The target is an ATP-binding protein, possibly just one domain of it.

Target sequence: MPVGFAAREEASDHLHLAVVDGGVGLRGSLSLNPRYRGVSTAEALELILVEGASRFDEPGRGGSLKRIREVALRNSGKFYVRSLDGVFFQEDVEWQVGRSFFFPGVQISIRLPKRLFLDGAPGEG

Starting nanobody, numbered sequentially along the chain: QVQLVESGGGLVQAGGSLRLSCAVSGRTSDINLVGWFRQAPGKEREFVAGIRWDGIVTYVADSAKGRFTISRDNAKNSVYLQMDSLKPEDTALYYCAAILLGGLYNRYKPSSYDYWGQGTQVTVSS

Predicted starting complex, target first:
């Protein structure tokens, strides 16, 4: 039976969110869509995180991890995913993907500047 | 070691089509992804399209989406870039390049590509 965990950690000047899932991993979940059967783990991470692919083909469904990565990108944060034998990481505007030591399930770690959450509504007008 | 040889470039009128070929040889089992880049005079090389060596997944840059198609012929170890509805801004030297299995990479970054062809010129006239 797969098990999912979520945790967050707050440091003095940044917020750190981590999510851990002991399930089939991101490639396993993506492979429920027949269009993506046979892809490698690194490829699955790219498809999910950069292209917004999911087990669903319907427009507007899926893509939440891509959205989270984009929030980190816009805020000079860090974004890290490890799943099965794949890893994806992004710092600032650069990302890389590839092979890593096996991790059963999914680990997602996000680090954002705390200032983004402590500022009130910006004085737009 | 992997060798890549481009062909199919040439002069074409705007709105026309060209098909570029990339002949891939050597230790092709080590290949992760083959990509096409282009470089216009005075500009940096930019990603145009890519295909996983297993042929399942393809990528096309936003500037080429809907106009360019990438495909692979497993029997010939060749990768093709079909370019339709060509525009003068597509004029560039086109390169194919390969990323090998095993490393970290970013498909948009030329520095991630381990092997490069010599390039084939595409010129689109008004």
């Amino acid at each position: 039976m797969p098990v999912g965990f979520a945790a967050r950690e707050e440091a003095s000047d940044h917020l750190h969110l981590a999510v851990v899932d002991g399930g089939v991993g991101l490639r396993g979940s993506l492979s429920l869509n027949p269009r993506y059967r046979g892809v490698s783990t690194a490829e699955a991470l790219e498809l999910i995180l950069v292209e917004g692919a999911s087990r669903f083909d319907e427009p507007g469904r899926g893509g939440s991890l891509k959205r989270i990565r984009e929030v980190a990108l816009r805020n000079s944060g860090k974004f890290y995913v490890r799943s099965l034998d794949g890893v994806f990481f992004q710092e600032d505007v650069e990302w890389q993907v590839g092979r890593s030591f096996f991790f059963p399930g999914v680990q997602i770690s996000i680090r954002l500047p705390k200032r983004l959450f402590l500022d009130g509504a910006p004085g737009e007008g | 070691q992997v060798q890549l040889v481009e062909s199919g470039g040439g002069l074409v009128q705007a709105g026309g089509s060209l098909r570029l070929s990339c002949a891939v040889s050597g230790r092709t089992s080590d290949i992760n992804l083959v990509g096409w880049f282009r470089q216009a005079p005075g500009k940096e090389r930019e990603f145009v399209a890519g295909i996983r060596w297993d042929g399942i997944v393809t990528y096309v840059a936003d500037s080429a989406k809907g106009r360019f198609t990438i495909s692979r012929d497993n029997a010939k170890n060749s990768v093709y870039l079909q370019m339709d509805s060509l525009k003068p801004e597509d004029t560039a030297l086109y390169y194919c390049a390969a990323i090998l299995l095993g490393g970290l990479y970013n498909r948009y970054k030329p520095s991630s590509y381990d092997y490069w062809g010599q390039g084939t010129q595409v010129t689109v006239s008004s």

Every structure and binding effect here comes from computation, and none has been measured.

Q: The starting nanobody is the first parent. Its I56, in CDR2, only grazes target R35 and R37, while R107, in CDR3, forms salt bridges with target E46 and E51. What do I56->D and R107->K do?

A: Predicted binding is about the same, so the parent stays. D56 finds no lasting partner, and K107 keeps only the bridge to E46. The pose shifts, and binder Y59 gains a hydrogen bond to target E43. Keeping a positive charge beside E46 may be why the swap is tolerated.

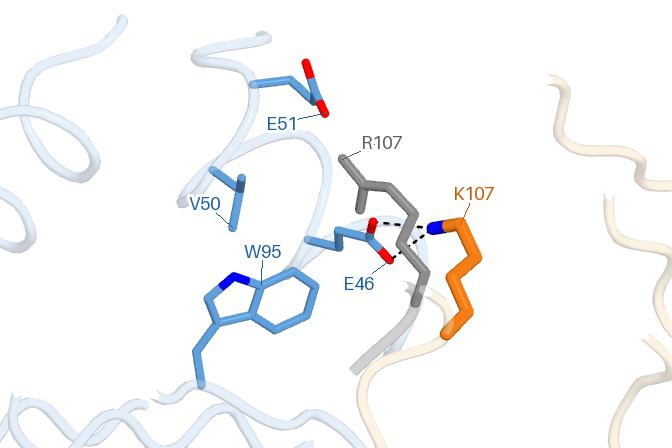
R107->K beside target E46, E51 and W95, with the old side chain gray, the new one orange and target residues blue. The close-ups each come from a single predicted structure, whose polar contacts are dashed; some don't hold up in repeat predictions, and the text doesn't count them.

Q: In CDR3, Y105 hydrogen-bonds to target E46 and lies against V97, pairing with it backbone to backbone. How does Y105->I fare with R107->Y, at the arginine that bridges E46 and E51?

A: The calculation strongly disfavors the pair and cannot place the binder reliably. Losing both a hydroxyl and a positive charge beside an acidic helix is a plausible cause, though the mutations cannot be judged separately.

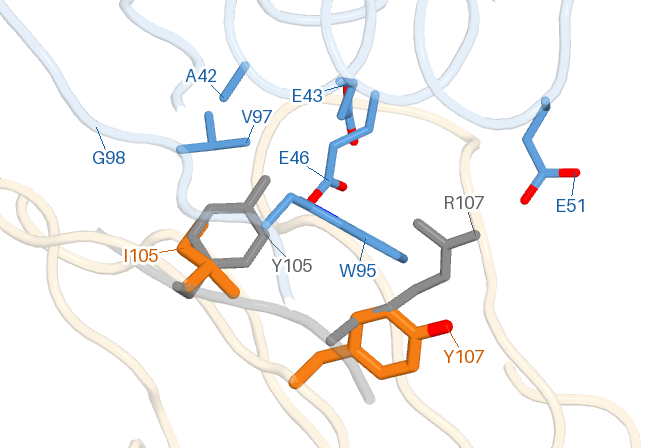
Y105->I and R107->Y near target E46, E51 and V97.

Q: Binder N106 and Y108 both rest against target W95, and N106 also hydrogen-bonds to its backbone. What happens with N106->M and Y108->M?

A: This variant is predicted to bind far worse, with no dependable model of the complex. Methionine offers a flexible, greasy surface, but it probably cannot replace asparagine's amide as a partner for the target backbone.

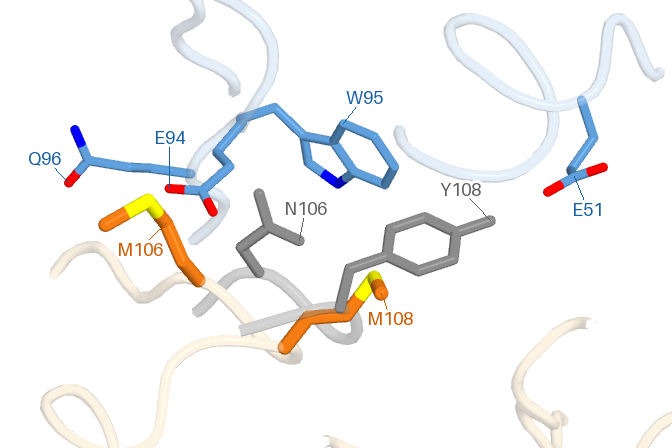
N106->M and Y108->M near target E94, W95 and Q96.

Q: What about N106->F and Y108->N, which exchange the aromatic and amide roles of those same neighbors of target W95?

A: They are predicted to impair binding severely, and the pose is again uncertain. An amide at 108 apparently does not make up for the one removed at 106, although the bulk of F106 or the loss of the tyrosine could also matter.

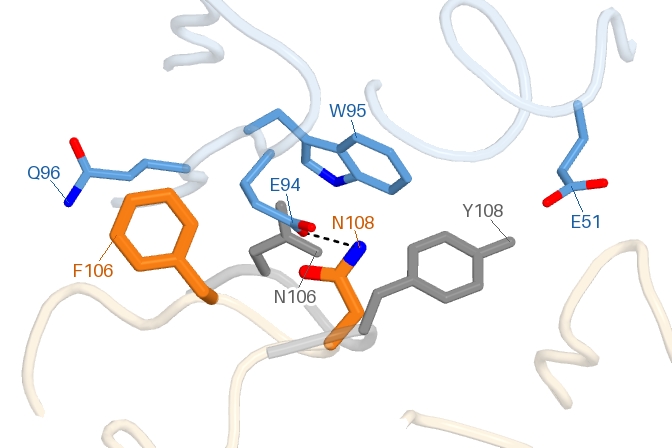
N106->F and Y108->N around target W95, with E51 and E94.

Q: In CDR2, D54 sits close to target E43, a like charge. What comes of D54->E together with N106->K, at the residue bonded to the backbone of target W95?

A: Predicted binding is much worse, and no trustworthy pose emerges. E54 keeps the negative charge, while K106 replaces a short amide with a long cation. Three different replacements of N106 have now fared badly, which suggests the asparagine matters, though each came with another mutation.

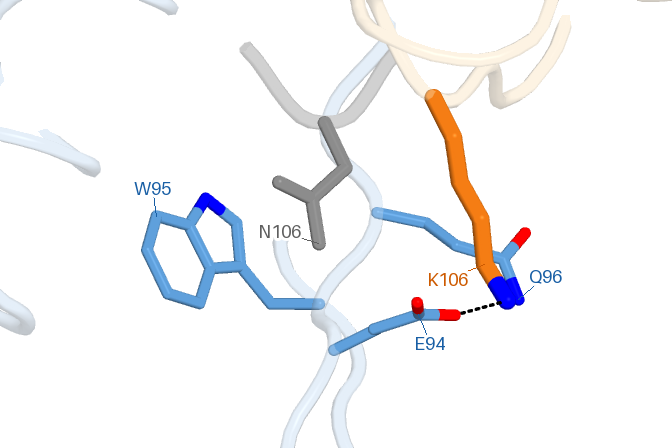
N106->K beside target E94, W95 and Q96.

Q: R52, in CDR2, forms salt bridges with target E43 and E46, and R107 does so with E46 and E51. How do R52->E and R107->P work out?

A: The calculation disfavors them heavily, leaving the binder's position unresolved. Both positive charges vanish and a negative one arrives at an acidic helix, so repulsion is likely. Proline may also distort CDR3.

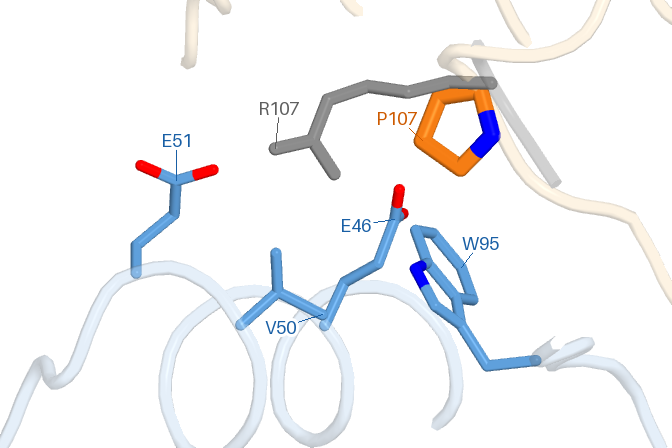
R107->P near target E46, E51 and W95, with the variant overlaid on the parent's pose.

Q: What about R52->A, at the same partner of target E43 and E46, combined with Y59->H, at a CDR2 residue lying against target L47 and E51?

A: This design is predicted to bind better and becomes the parent. A52 only brushes E43, while H59 hydrogen-bonds to it. Binder R107 gains a salt bridge to E43 and loses the one to E51, Y105 loses its hydrogen bond to E46, and D54 no longer crowds E43.

Smaller side chains may let CDR2 settle differently against the helix. Neither mutation can take sole credit, but the salt bridges of R52 are evidently dispensable in this combination.

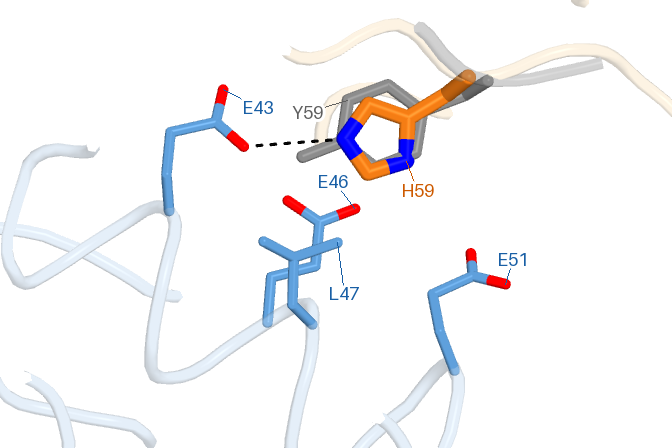
Y59->H beside target E43, E46, L47 and E51.

Q: In this parent, Y108 touches target W95 and hydrogen-bonds to E51, while its CDR3 neighbor K109 forms a salt bridge with target E94. What follows from Y108->H and K109->L?

A: The pair is favored by the calculation, and both mutations are carried forward. H108 still meets W95 but lacks the bond to E51, and L109 rests against E94. The contacts do not readily explain the gain. An exposed salt bridge often contributes little because water competes for both charges, which may make this one cheap to lose.

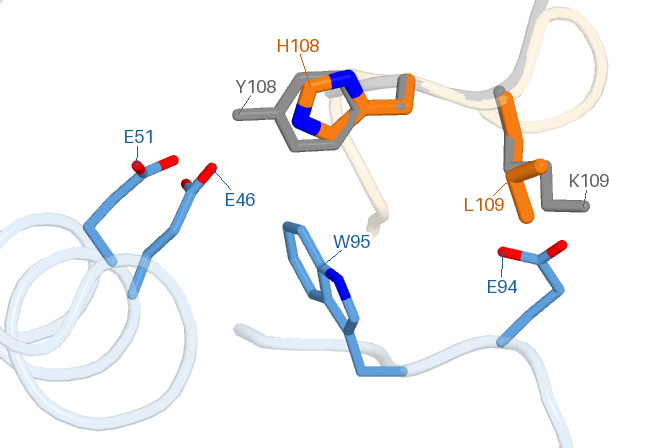
Y108->H and K109->L near target E51, E94 and W95.

Q: V57, in CDR2, now touches target V39 and E43, and Y105 still pairs with the backbone of target V97. What is the effect of V57->T and Y105->W?

A: They are predicted to impair binding greatly, so the parent stays. W105 keeps the backbone pairing and adds contact with target A42 and G98. T57 touches only E43, and binder I56 loses target G38. The larger ring may dislodge CDR2, or polar threonine may suit the site less than valine. Either way, extra contact at one position does not guarantee a better design.

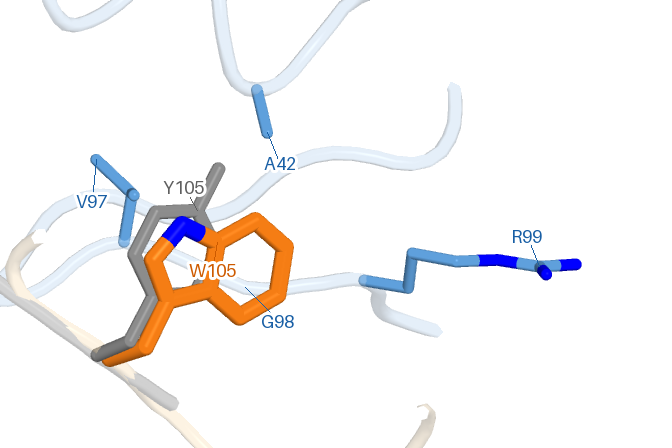
Y105->W beside target A42, V97 and G98.

Q: What if Y105->W, at the partner of target V97, comes instead with V57->R, at the valine touching target V39 and E43?

A: This too is predicted to bind far worse, now without a reliable pose. Arginine could in principle pair with E43, but may be too long for the space. Tryptophan is the shared suspect in these two rounds, although both also remove V57.

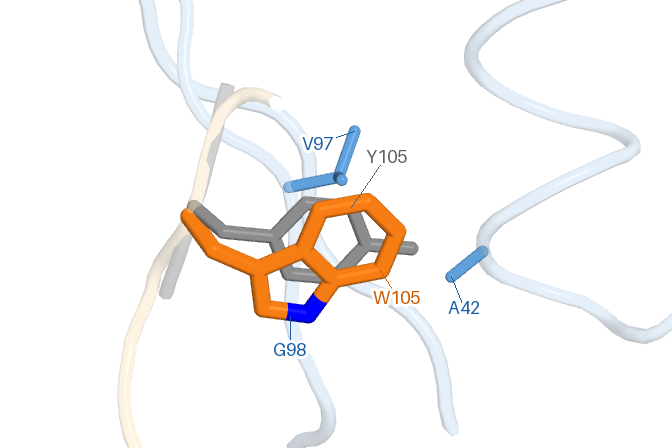
Y105->W with target A42, V97 and G98.

Q: L104, in CDR3, lies against target F89 and Q96. How does L104->R fare alongside V57->A, at the contact with target V39 and E43?

A: The variant is disfavored by the calculation. R104 touches Q96 and V97 but loses F89, while A57 keeps E43 and loses V39. Each position gives up a hydrophobic partner, which probably accounts for the decline.

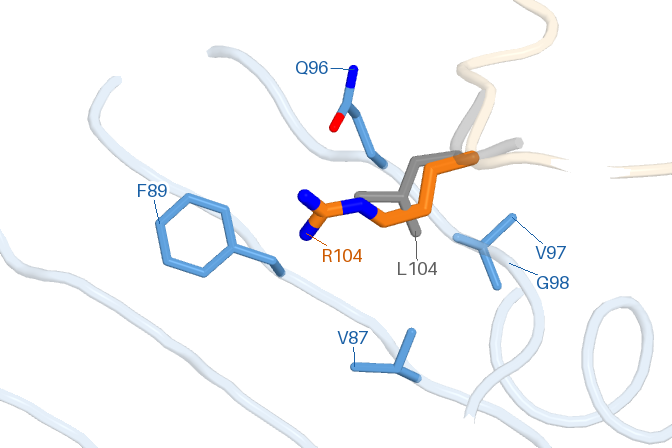
L104->R near target F89, Q96 and V97.

Q: Binder Y105 and N106 hydrogen-bond to the backbones of target V97 and W95, respectively. What do Y105->N and N106->G do?

A: Predicted binding falls sharply, and the complex cannot be modelled with confidence. Backbone pairing needs no particular side chain in principle, but side chains help hold a loop in register. Removing the ring and adding a flexible glycine probably loosens this stretch.

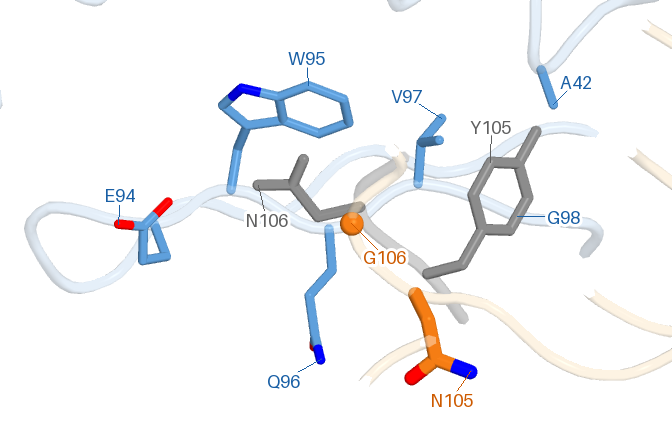
Y105->N and N106->G near target W95 and V97, with the variant overlaid on the parent's pose.

Q: In the current parent, D54 is back near the like charge of target E43, and I56 touches target G38. What happens with D54->S and I56->A?

A: They are predicted to improve binding, and this design becomes the parent. S54 makes no persistent contact, A56 only skims target G38 and V39, and binder V57 loses V39. With little new contact to point to, relief of repulsion from E43 is the likeliest reason, though the alanine may contribute.

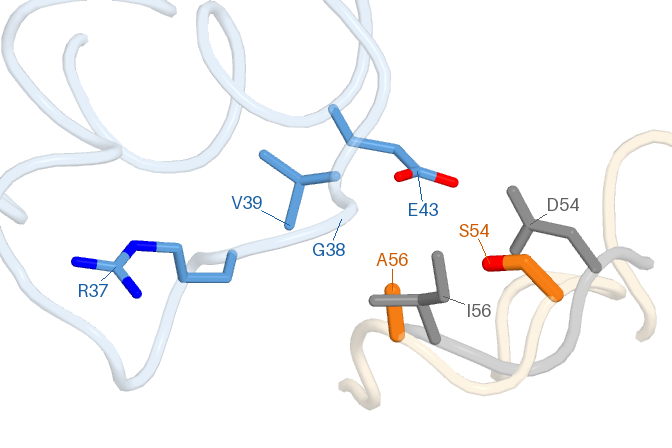
D54->S and I56->A near target G38, V39 and E43.

Q: Binder A52 now makes only glancing contact with target E43, as H108 does with target W95. What do A52->Y and H108->R bring?

A: Predicted binding is essentially unchanged, and the parent is kept. Y52 lies against E43 and hydrogen-bonds to target E46, while R108 rests on W95. Binder H59 and R107 also reach target E51. The contacts leave it unclear why this brings no gain.

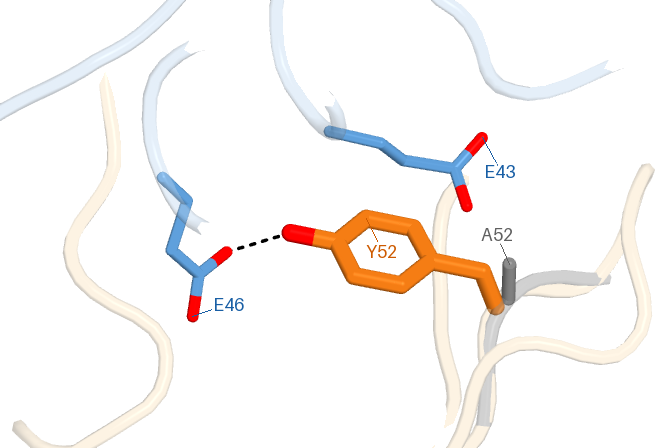
A52->Y beside target E43 and E46.

Q: How does A52->Y, again next to target E43, combine with A56->I, at the alanine skimming target G38 and V39?

A: The calculation has no real preference, so neither mutation is kept. Y52 makes the same contacts as before, and I56 sits against G38 and V39. Binder H59 hydrogen-bonds to target E46, and both it and R107 reach E51. Restoring isoleucine at no apparent cost hints that D54->S drove the earlier gain, although Y52 clouds the comparison.

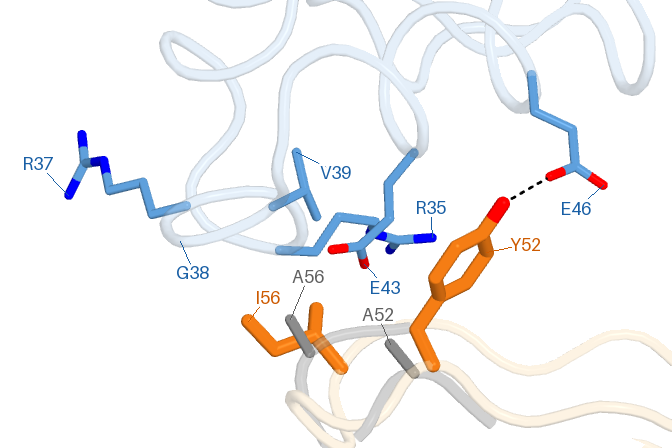
A52->Y and A56->I near target G38, V39, E43 and E46.

The best design overall comes from round 13 and carries R52->A, D54->S, I56->A, Y59->H, Y108->H and K109->L. It is predicted to bind far better than the starting nanobody, with moderate confidence in the modelled interface.

Final sequence: QVQLVESGGGLVQAGGSLRLSCAVSGRTSDINLVGWFRQAPGKEREFVAGIAWSGAVTHVADSAKGRFTISRDNAKNSVYLQMDSLKPEDTALYYCAAILLGGLYNRHLPSSYDYWGQGTQVTVSS

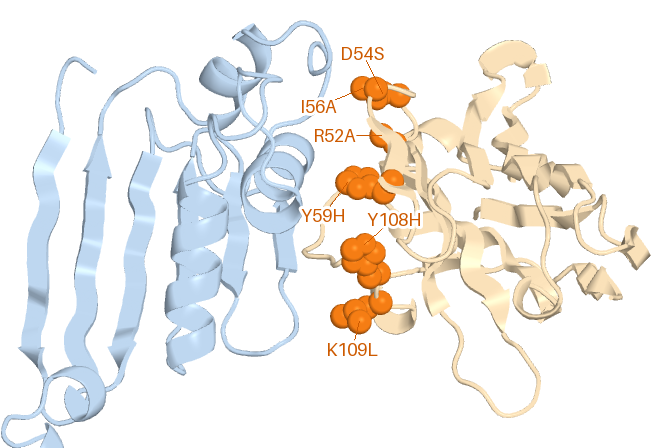
The final complex, with the target pale blue, the binder pale orange and side chains that differ from the start as orange spheres.

For this target, the predictions favor keeping the core of CDR3 intact. That means hydrophobic L104 against target F89 and Q96, Y105 paired with the backbone of V97, N106 hydrogen-bonded to the backbone of W95, and a positive residue at 107 facing E46. Next to this core, histidine at 108 with leucine at 109, against target E94, is preferred to the original pair.

In CDR2, the predictions favor V57 against target E43 and L47, H59 against E46, and a small, neutral residue at 54. Alanine suffices at 52 and 56, where added bulk brings no computed gain. The features to avoid appear to be negative charge near the acidic helix, tryptophan or smaller residues at 105, and replacements for L104, N106 or V57. Because mutations always come in pairs here, each single-position preference remains an inference.